The target was the small ribosomal subunit protein bS6 from Lentisphaera, and the binder was a nanobody. The site posed a mixed problem. One helix offered acids (Glu20, Glu27, Glu28) interspersed with lysines (Lys24, Lys25), then Val31 and Ser32; beside it lay Met1 and a loop running from Gly34 to Val38. A binder had to answer charge, grease and exposed backbone within one small area.

Everything here was computed, not measured: the poses were modelled, and each reported effect rested on how a structure prediction model scored the interface.

Target sequence: MKKYDAIFILNDRKYEDGGEAFSKKVEEQIVSLGGSDVTVKNMGRKQFARAIGKRTSGLYLRFFLNLPEDKVSEFIESYRLDNTVLRTVVYNYEIPENAVTLDLNK

Starting nanobody: EVQLVESGGGQVETGGSLRLSCQASGSVSSIYQMAWFRQRPGKEREFVATILIGSGSTTYGSSVKGRFTISRDNAKSTVYLQMNSLKPEDTAVYYCYALLYRGSSWGQGTQVTVSS

This is the structural model for those sequences.
């Protein structure tokens, strides 16, 4: 079980509710893959520095989660064929270096 | 705003059965998924089973599939874990977990001990 930071960029024209229903489905999937402790930040619509295809903006959702390492590929693959999801980026969140100073005599 | 209380833990012999319960209280209408996790001695917390409250769809961890069954009683806001064919490696603290419309909640845990 490791911590991850996942960013989804959605076609904002396809999500009239601002991505609320989509974020719930992602949370459901995370738990179904054995994940937990999901925090969702709706970052809203943002302009791209470079176009993604013909799109110049998108809806950004950011998830912080725990997930088994061997399930990360399955999590990402769930969205590969969903053409309303413009991009999905997942990277591992590691324990900060200063956590050693809090670890008294262990 | 949701409180989860596990019960039904205890000691049982290898091959035996035990049924855990998790009762939710508070803003229970905001719960759309519940799960069981466990923490074995010296190990990280691991996934056991989950159920979607609406559809009743279930998913199991590979180490418990075929032996454990998650179920629900929505009228009582309760989720169950039926544990059959118990093994010593099933010895753990079992935690209930609820996924809410906003946020999540953990129970306090209940100890299950499987003796040889």
């Amino acid at each position: 079980m490791k911590k991850y930071d996942a960013i989804f960029i959605l076609n904002d024209r396809k999500y009239e509710d601002g991505g609320e229903a989509f974020s719930k489905k992602v949370e459901e999937q995370i738990v179904s893959l054995g994940g937990s402790d999901v925090t969702v930040k709706n970052m809203g619509r943002k302009q791209f520095a470079r176009a993604i295809g013909k799109r110049t903006s998108g809806l950004y959702l950011r998830f912080f989660l725990n997930l088994p390492e061997d399930k990360v590929s399955e999590f990402i693959e769930s969205y590969r064929l969903d053409n309303t999801v413009l991009r999905t980026v997942v990277y591992n969140y590691e324990i900060p270096e200063n956590a050693v100073t809090l670890d008294l005599n262990k | 705003e949701v409180q989860l209380v596990e019960s039904g833990g205890g000691q049982v012999e290898t091959g035996g059965s035990l049924r855990l319960s998790c009762q939710a209280s508070g803003s229970v209408s905001s719960i759309y998924q519940m799960a069981w996790f466990r923490q074995r001695p010296g190990k990280e917390r691991e996934f056991v089973a989950t159920i979607l409250i609406g559809s009743g769809s279930t998913t199991y961890g590979s180490s418990v599939k075929g032996r454990f069954t998650i179920s629900r009683d929505n009228a009582k806001s309760t989720v169950y874990l039926q544990m059959n064919s118990l093994k010593p490696e099933d010895t753990a603290v079992y935690y209930c977990y609820a996924l809410l419309y906003r946020g999540s909640s953990w129970g306090q845990g209940t100890q299950v001990t499987v003796s040889s």

In the starting model, the binder's Tyr32 and Leu52 lay near the helix acids, Gln33 and Tyr97 met Val31, and framework residues Phe37, Phe47 and Trp106 covered the loop. Each round below changed the parent, the best design so far. Try to guess each outcome before reading on.

### Round 1: position 101

The mutation was Tyr101→Leu, in CDR3. The parent's Tyr101 made only light contact with the target's Glu20 and Lys24.

The Tyr101→Leu variant's predicted binding to the target underperformed the parent, which was kept. Leu101 could not be placed with confidence. Leucine lacks tyrosine's ring and hydroxyl, which may have mattered beside charged residues.

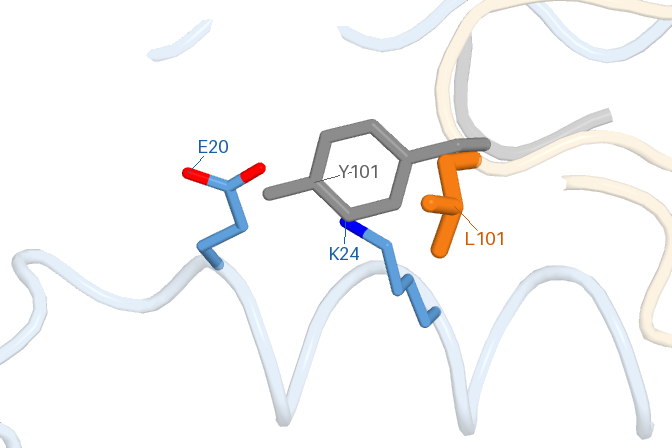
Tyr101→Leu near the target's Glu20 and Lys24, with the old side chain in gray, the new one in orange and the target in blue. Here and below, any dashes link polar atoms that lie close in one sampled model; only those that persist from model to model count as bonds in the text.

### Round 2: positions 52 and 101

Two mutations came together: Leu52→Phe in CDR2 and Tyr101→Phe in CDR3. Leu52 packed against the target's Glu28; Tyr101 grazed Glu20 and Lys24.

The way I see it, the pair was a predicted loss for binding, and the parent stayed. Phe52 still packed against Glu28, while Phe101 kept only a light touch on Lys24. The contacts did not show which change did the harm.

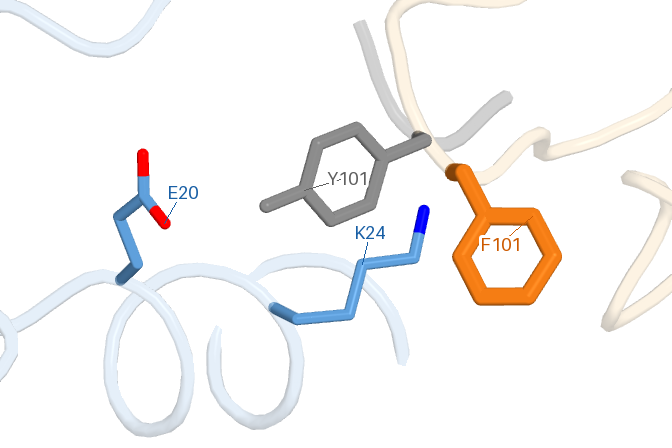
Tyr101→Phe, from the paired variant, near the target's Glu20 and Lys24.

### Round 3: position 97

The mutation was Tyr97→Arg, in CDR3. Tyr97 packed against the target's Val31 and Ser36, and its side chain hydrogen-bonded to the backbone of Asp37.

Tyr97→Arg appeared to compromise predicted binding severely, so the parent stayed. The model gave Arg97 no dependable position. A likely reason is that a charged, non-aromatic chain was a poor substitute for a ring resting on Val31.

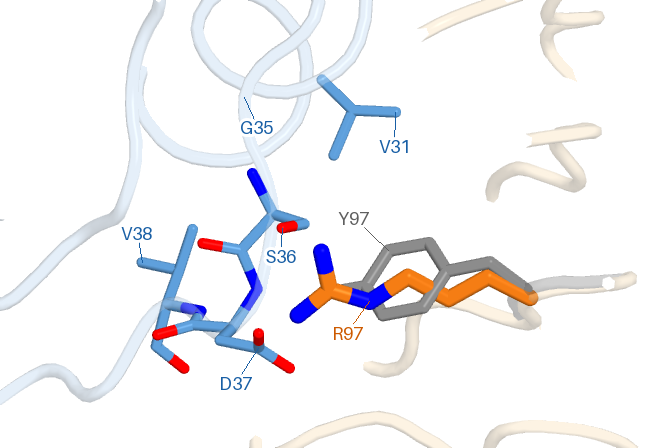
Tyr97→Arg, laid onto the earlier design's pose, near the target's Val31, Gly35, Ser36, Asp37 and Val38.

### Round 4: positions 33 and 104

The mutations were Gln33→Phe in CDR1 and Ser104→Asn in CDR3. Gln33 packed against the target's Val31 and hydrogen-bonded to Ser32; Ser104 only brushed Asp37.

This variant's predicted binding fell far below the parent's, and the parent stayed. Neither new residue had a reliable placement. Phenylalanine's bulk may have fitted poorly at 33, but the two changes were not separated.

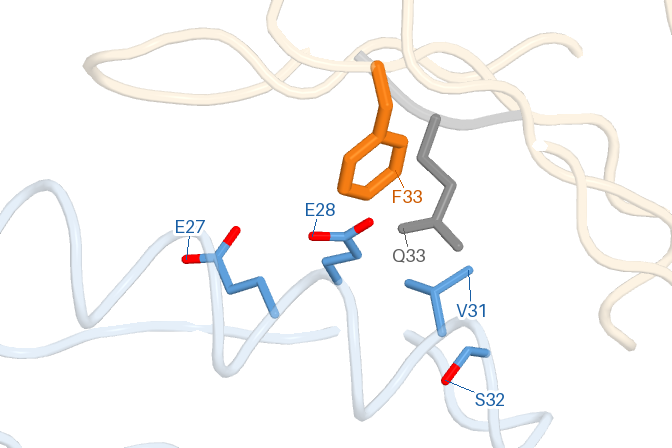
Gln33→Phe near the target's Glu27, Glu28, Val31 and Ser32.

### Round 5: position 97 again

The mutation was Tyr97→Glu. The parent's Tyr97 still had its packing on the target's Val31 and Ser36 and its bond to the Asp37 backbone.

The way I see it, Tyr97→Glu was a heavy predicted loss for binding; the parent stayed. Glu97 had no trustworthy pose. Like arginine before it, glutamate put a charge where an aromatic ring had met Val31, and here the charge was negative, with Asp37 nearby.

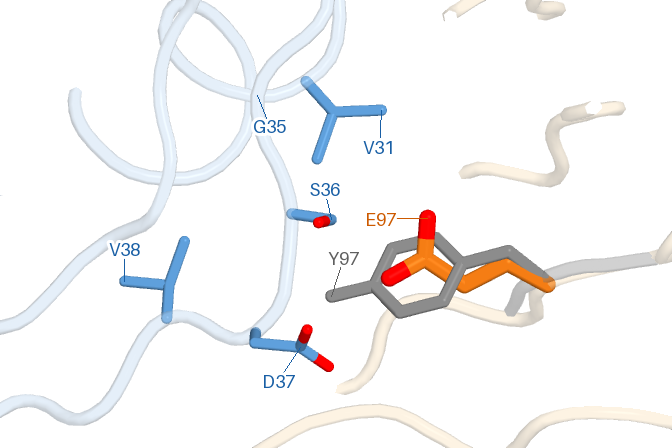
Tyr97→Glu, laid onto the earlier design's pose, near the target's Val31, Gly35, Ser36, Asp37 and Val38.

### Round 6: positions 97 and 101

The mutations were Tyr97→Phe and Tyr101→Trp, both in CDR3. Tyr97 supplied the packing and hydrogen bond already described; Tyr101 lightly touched the target's Glu20 and Lys24.

Together they appeared to compromise predicted binding badly, and the parent stayed. Neither side chain was confidently placed. Phe97 kept the ring but lost the hydroxyl needed for the bond to Asp37's backbone, a plausible contributor; Trp101 may have added to the damage.

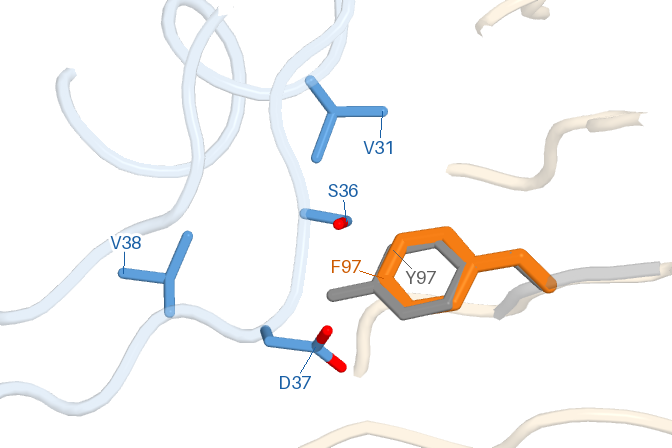
Tyr97→Phe, laid onto the earlier design's pose, near the target's Val31, Ser36, Asp37 and Val38.

### Round 7: positions 50 and 101

The mutations were Thr50→Tyr in CDR2 and Tyr101→Gln in CDR3. Thr50 skimmed the target's Val31 and Ser32, and Tyr101 skimmed Glu20 and Lys24.

The variant was predicted to bind far less well than the parent, which stayed. Both new residues lacked a dependable pose. Tyrosine is much larger than threonine, so crowding at 50 is possible, though unproven with two changes.

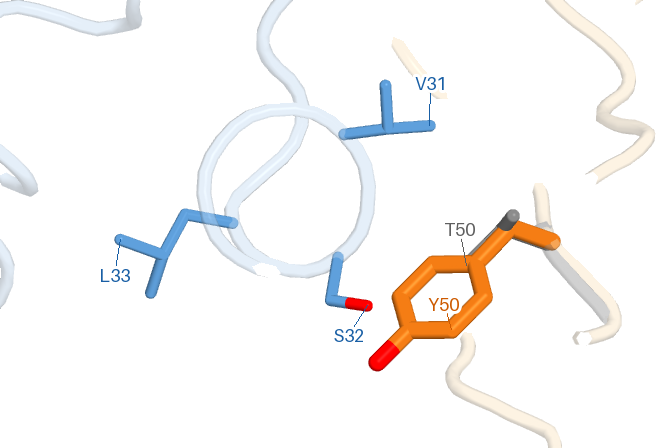
Thr50→Tyr, laid onto the earlier design's pose, near the target's Val31, Ser32 and Leu33.

### Round 8: position 101 alone

The mutation was Tyr101→Phe, this time by itself. The parent's Tyr101 had light contact with the target's Glu20 and Lys24.

The way I see it, Tyr101→Phe was a predicted non-event for binding, and the parent was retained. Phe101 packed against both Glu20 and Lys24, so the ring probably mattered more than the hydroxyl here. This also shifted suspicion for Round 2 towards Leu52→Phe, or towards the combination.

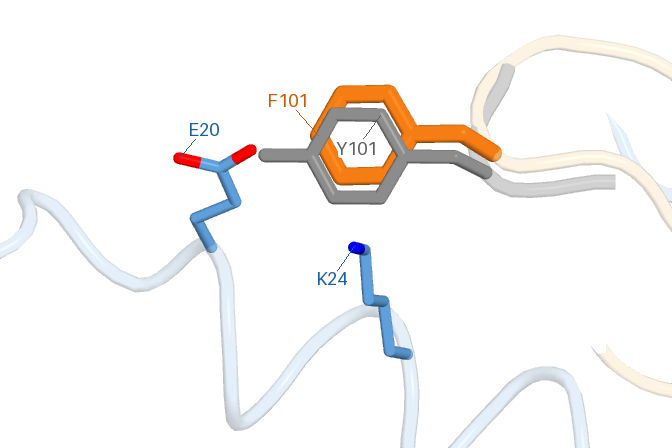
Tyr101→Phe near the target's Glu20 and Lys24.

### Round 9: positions 59 and 99

The mutations were Thr59→Pro in CDR2 and Leu99→Phe in CDR3. Thr59 barely met the target's Ser32; Leu99 packed against Glu27.

The pair appeared to compromise predicted binding severely, and the parent stayed. Neither replacement was placed with confidence. Proline's rigidity and phenylalanine's size are both possible culprits, and nothing here divided the blame.

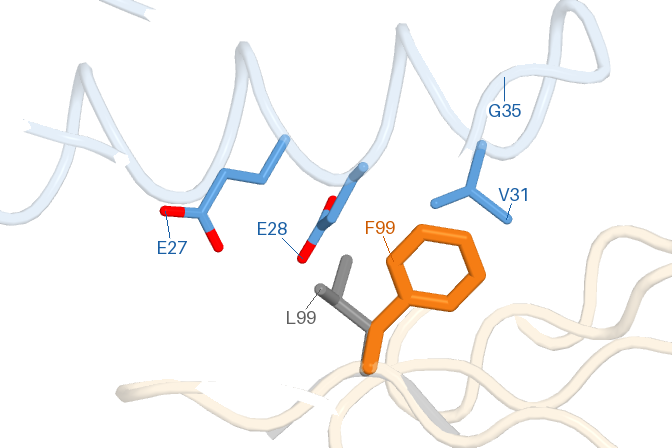
Leu99→Phe, laid onto the earlier design's pose, near the target's Glu27, Glu28, Val31 and Gly35.

### Round 10: positions 32 and 52

The mutations were Tyr32→Arg in CDR1 and Leu52→Ser in CDR2. Tyr32 packed against the target's Lys24 and Glu28 and hydrogen-bonded to Glu27; Leu52 packed against Glu28.

The variant was predicted to outperform the parent, so both mutations were carried forward. Arg32 formed salt bridges with Glu27 and Glu28 and hydrogen-bonded to Lys24's backbone, despite sitting close to that lysine's like charge. Ser52 had no steady target contact, while the binder's Leu99 now also packed on Val31. Opposite charges probably helped, though the two mutations were not tested apart.

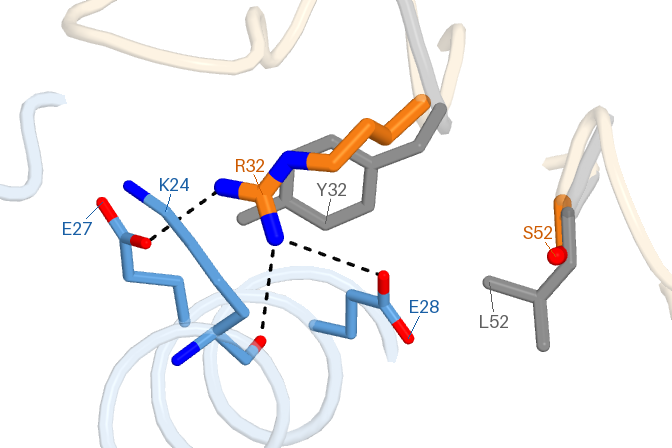
Tyr32→Arg and Leu52→Ser near the target's Lys24, Glu27 and Glu28.

### Round 11: positions 59 and 97

On the new parent, the mutations were Thr59→Ile and Tyr97→Arg. Thr59 grazed the target's Ser32; Tyr97 packed on Ser36 and hydrogen-bonded to Asp37's backbone.

The way I see it, this pair was a large predicted loss for binding, and the parent stayed. Neither new side chain had a credible pose. Arg97 had already failed alone in the earlier parent, so it is the likelier cause.

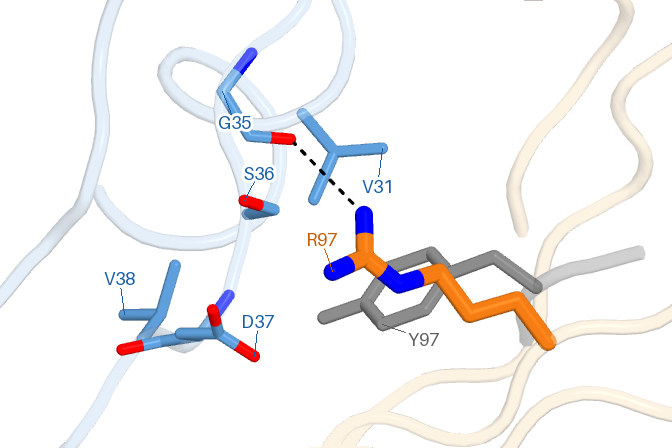
Tyr97→Arg near the target's Val31, Gly35, Ser36, Asp37 and Val38.

### Round 12: positions 32 and 99

The mutations were Arg32→Gln and Leu99→Phe. Arg32 held the salt bridges to the target's Glu27 and Glu28; Leu99 packed against Glu27, Glu28 and Val31.

Together they appeared to compromise predicted binding greatly, and the parent stayed. Both residues lacked a confident placement. Glutamine cannot form arginine's salt bridges, a probable cost, but Phe99 may share the blame.

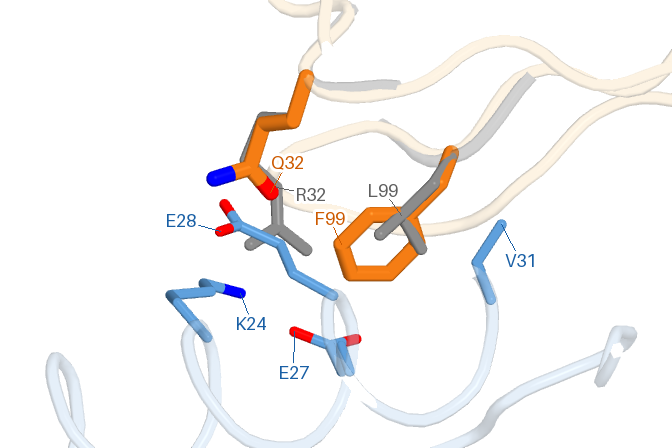
Arg32→Gln and Leu99→Phe, laid onto the earlier design's pose, near the target's Lys24, Glu27, Glu28 and Val31.

### Round 13: positions 97 and 101

The mutations were Tyr97→Phe and Tyr101→Val. Tyr97 touched the target's Ser36 and the Asp37 backbone. Tyr101 now hydrogen-bonded to Glu20, packed on Lys24 and also bonded to it through its own backbone.

The variant was predicted to fall far short of the parent, which stayed. No reliable pose emerged for either residue. Both changes removed a hydroxyl, and valine also removed a ring; their separate costs remained unknown.

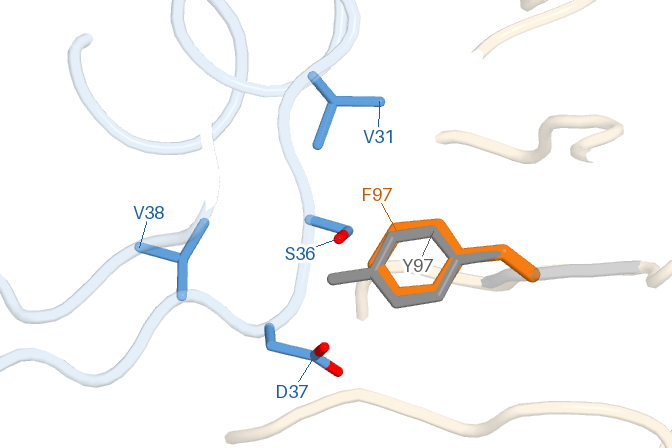
Tyr97→Phe, laid onto the earlier design's pose, near the target's Val31, Ser36, Asp37 and Val38.

### Round 14: positions 33 and 102

The mutations were Gln33→Ile in CDR1 and Arg102→Gln in CDR3. Gln33 packed on the target's Val31 and hydrogen-bonded to Ser32; Arg102 just reached Glu20.

The way I see it, the pair was a predicted non-event for binding, and the parent was retained. Ile33 packed on Glu28 and Val31, Gln102 lightly touched Lys24, and the binder's Thr59 gained a hydrogen bond to Ser32's backbone. Greasy contact with Val31 may have offset the lost polar bond.

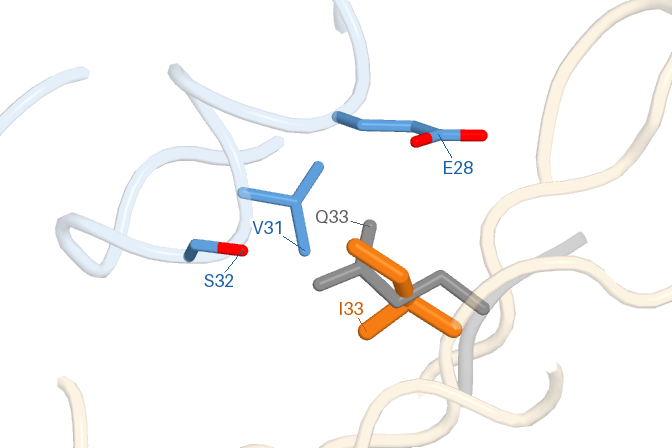
Gln33→Ile near the target's Glu28, Val31 and Ser32.

### Round 15: positions 33 and 101

The mutations were Gln33→Asn and Tyr101→Gly. Gln33 contacted the target's Val31 and Ser32; Tyr101 contacted Glu20 and Lys24.

Together they appeared to compromise predicted binding heavily, and the parent stayed. Neither residue was placed with confidence. Asparagine is shorter than glutamine, and glycine has no side chain to pack, so lost reach at either position could have contributed.

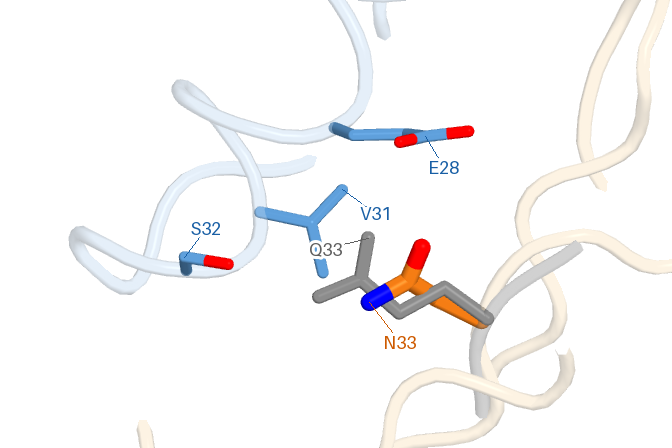
Gln33→Asn, laid onto the earlier design's pose, near the target's Glu28, Val31 and Ser32.

### Round 16: positions 32 and 97

The mutations were Arg32→His and Tyr97→Met. Arg32 bridged the target's Glu27 and Glu28; Tyr97 packed on Ser36 and bonded to Asp37's backbone.

The variant was predicted to underperform the parent, which stayed. His32 packed on Lys24, Glu27 and Glu28 and hydrogen-bonded to both acids, while Met97 packed on Val31. Nearby contacts shifted too: Ser52 gained a bond to Glu28, but Gln33 lost its bond to Ser32. Methionine could not replace tyrosine's polar bond, one likely cost.

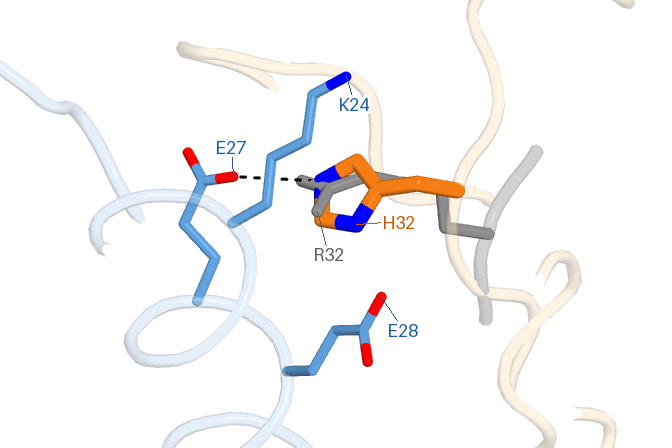
Arg32→His near the target's Lys24, Glu27 and Glu28.

### Round 17: position 52

The mutation was Ser52→Ile, in CDR2. The parent's Ser52 had no steady contact with the target.

The way I see it, Ser52→Ile was a predicted gain for binding, and it was carried forward. Ile52 only lightly touched Glu28 and Ser32. Its larger nonpolar surface may have helped, but such thin contacts do not fully explain the gain.

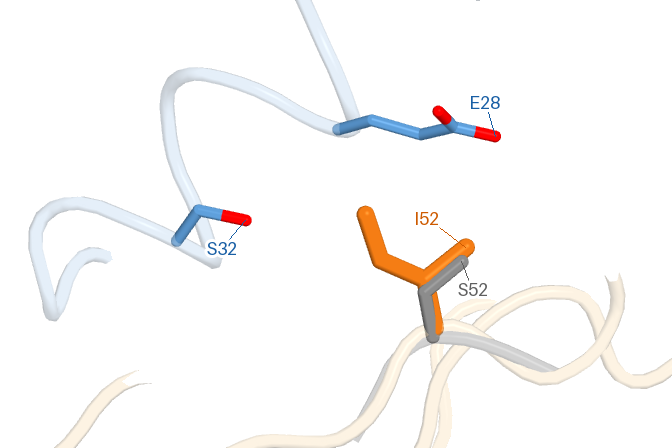
Ser52→Ile near the target's Glu28 and Ser32.

### What this target wants from a binder

The best design overall was this last variant, carrying Arg32 and Ile52 in place of the starting Tyr32 and Leu52. It was predicted to be far better than the start.

Final nanobody: EVQLVESGGGQVETGGSLRLSCQASGSVSSIRQMAWFRQRPGKEREFVATIIIGSGSTTYGSSVKGRFTISRDNAKSTVYLQMNSLKPEDTAVYYCYALLYRGSSWGQGTQVTVSS

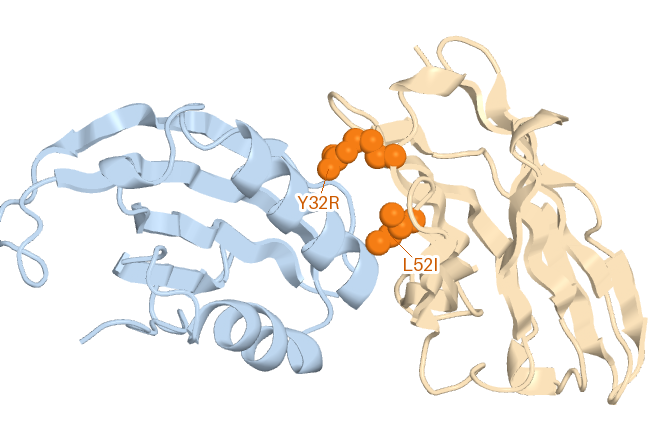
The whole final complex, with the target in pale blue, the binder in pale orange and the side chains that differ from the start as orange spheres.

The predictions favored a positive side chain at binder position 32, where arginine faced the target's Glu27 and Glu28. Its gain arrived alongside a change at 52, and its replacements were tested only in pairs, so the lesson is strong in chemistry but not isolated.

Position 97 favored tyrosine: a ring for Val31 and Ser36, plus a polar group for Asp37's backbone. Arginine and glutamate each failed alone; phenylalanine and methionine lost only in company.

At 33, glutamine served well and isoleucine seemed tolerable, while phenylalanine and asparagine appeared in poor pairs. At 101, an aromatic ring suited Glu20 and Lys24: phenylalanine matched tyrosine, and leucine was worse. At 99, leucine packed beside Glu27, Glu28 and Val31, and phenylalanine appeared only in losing pairs. At 52, isoleucine beat serine, for reasons the contacts left partly open.

The framework's Phe37, Phe47 and Trp106 covered the Gly34 to Asp37 loop and were never varied, so their value is inferred from contacts alone. The predictions favor keeping them, matching the helix acids with positive charge, and avoiding charge at 97.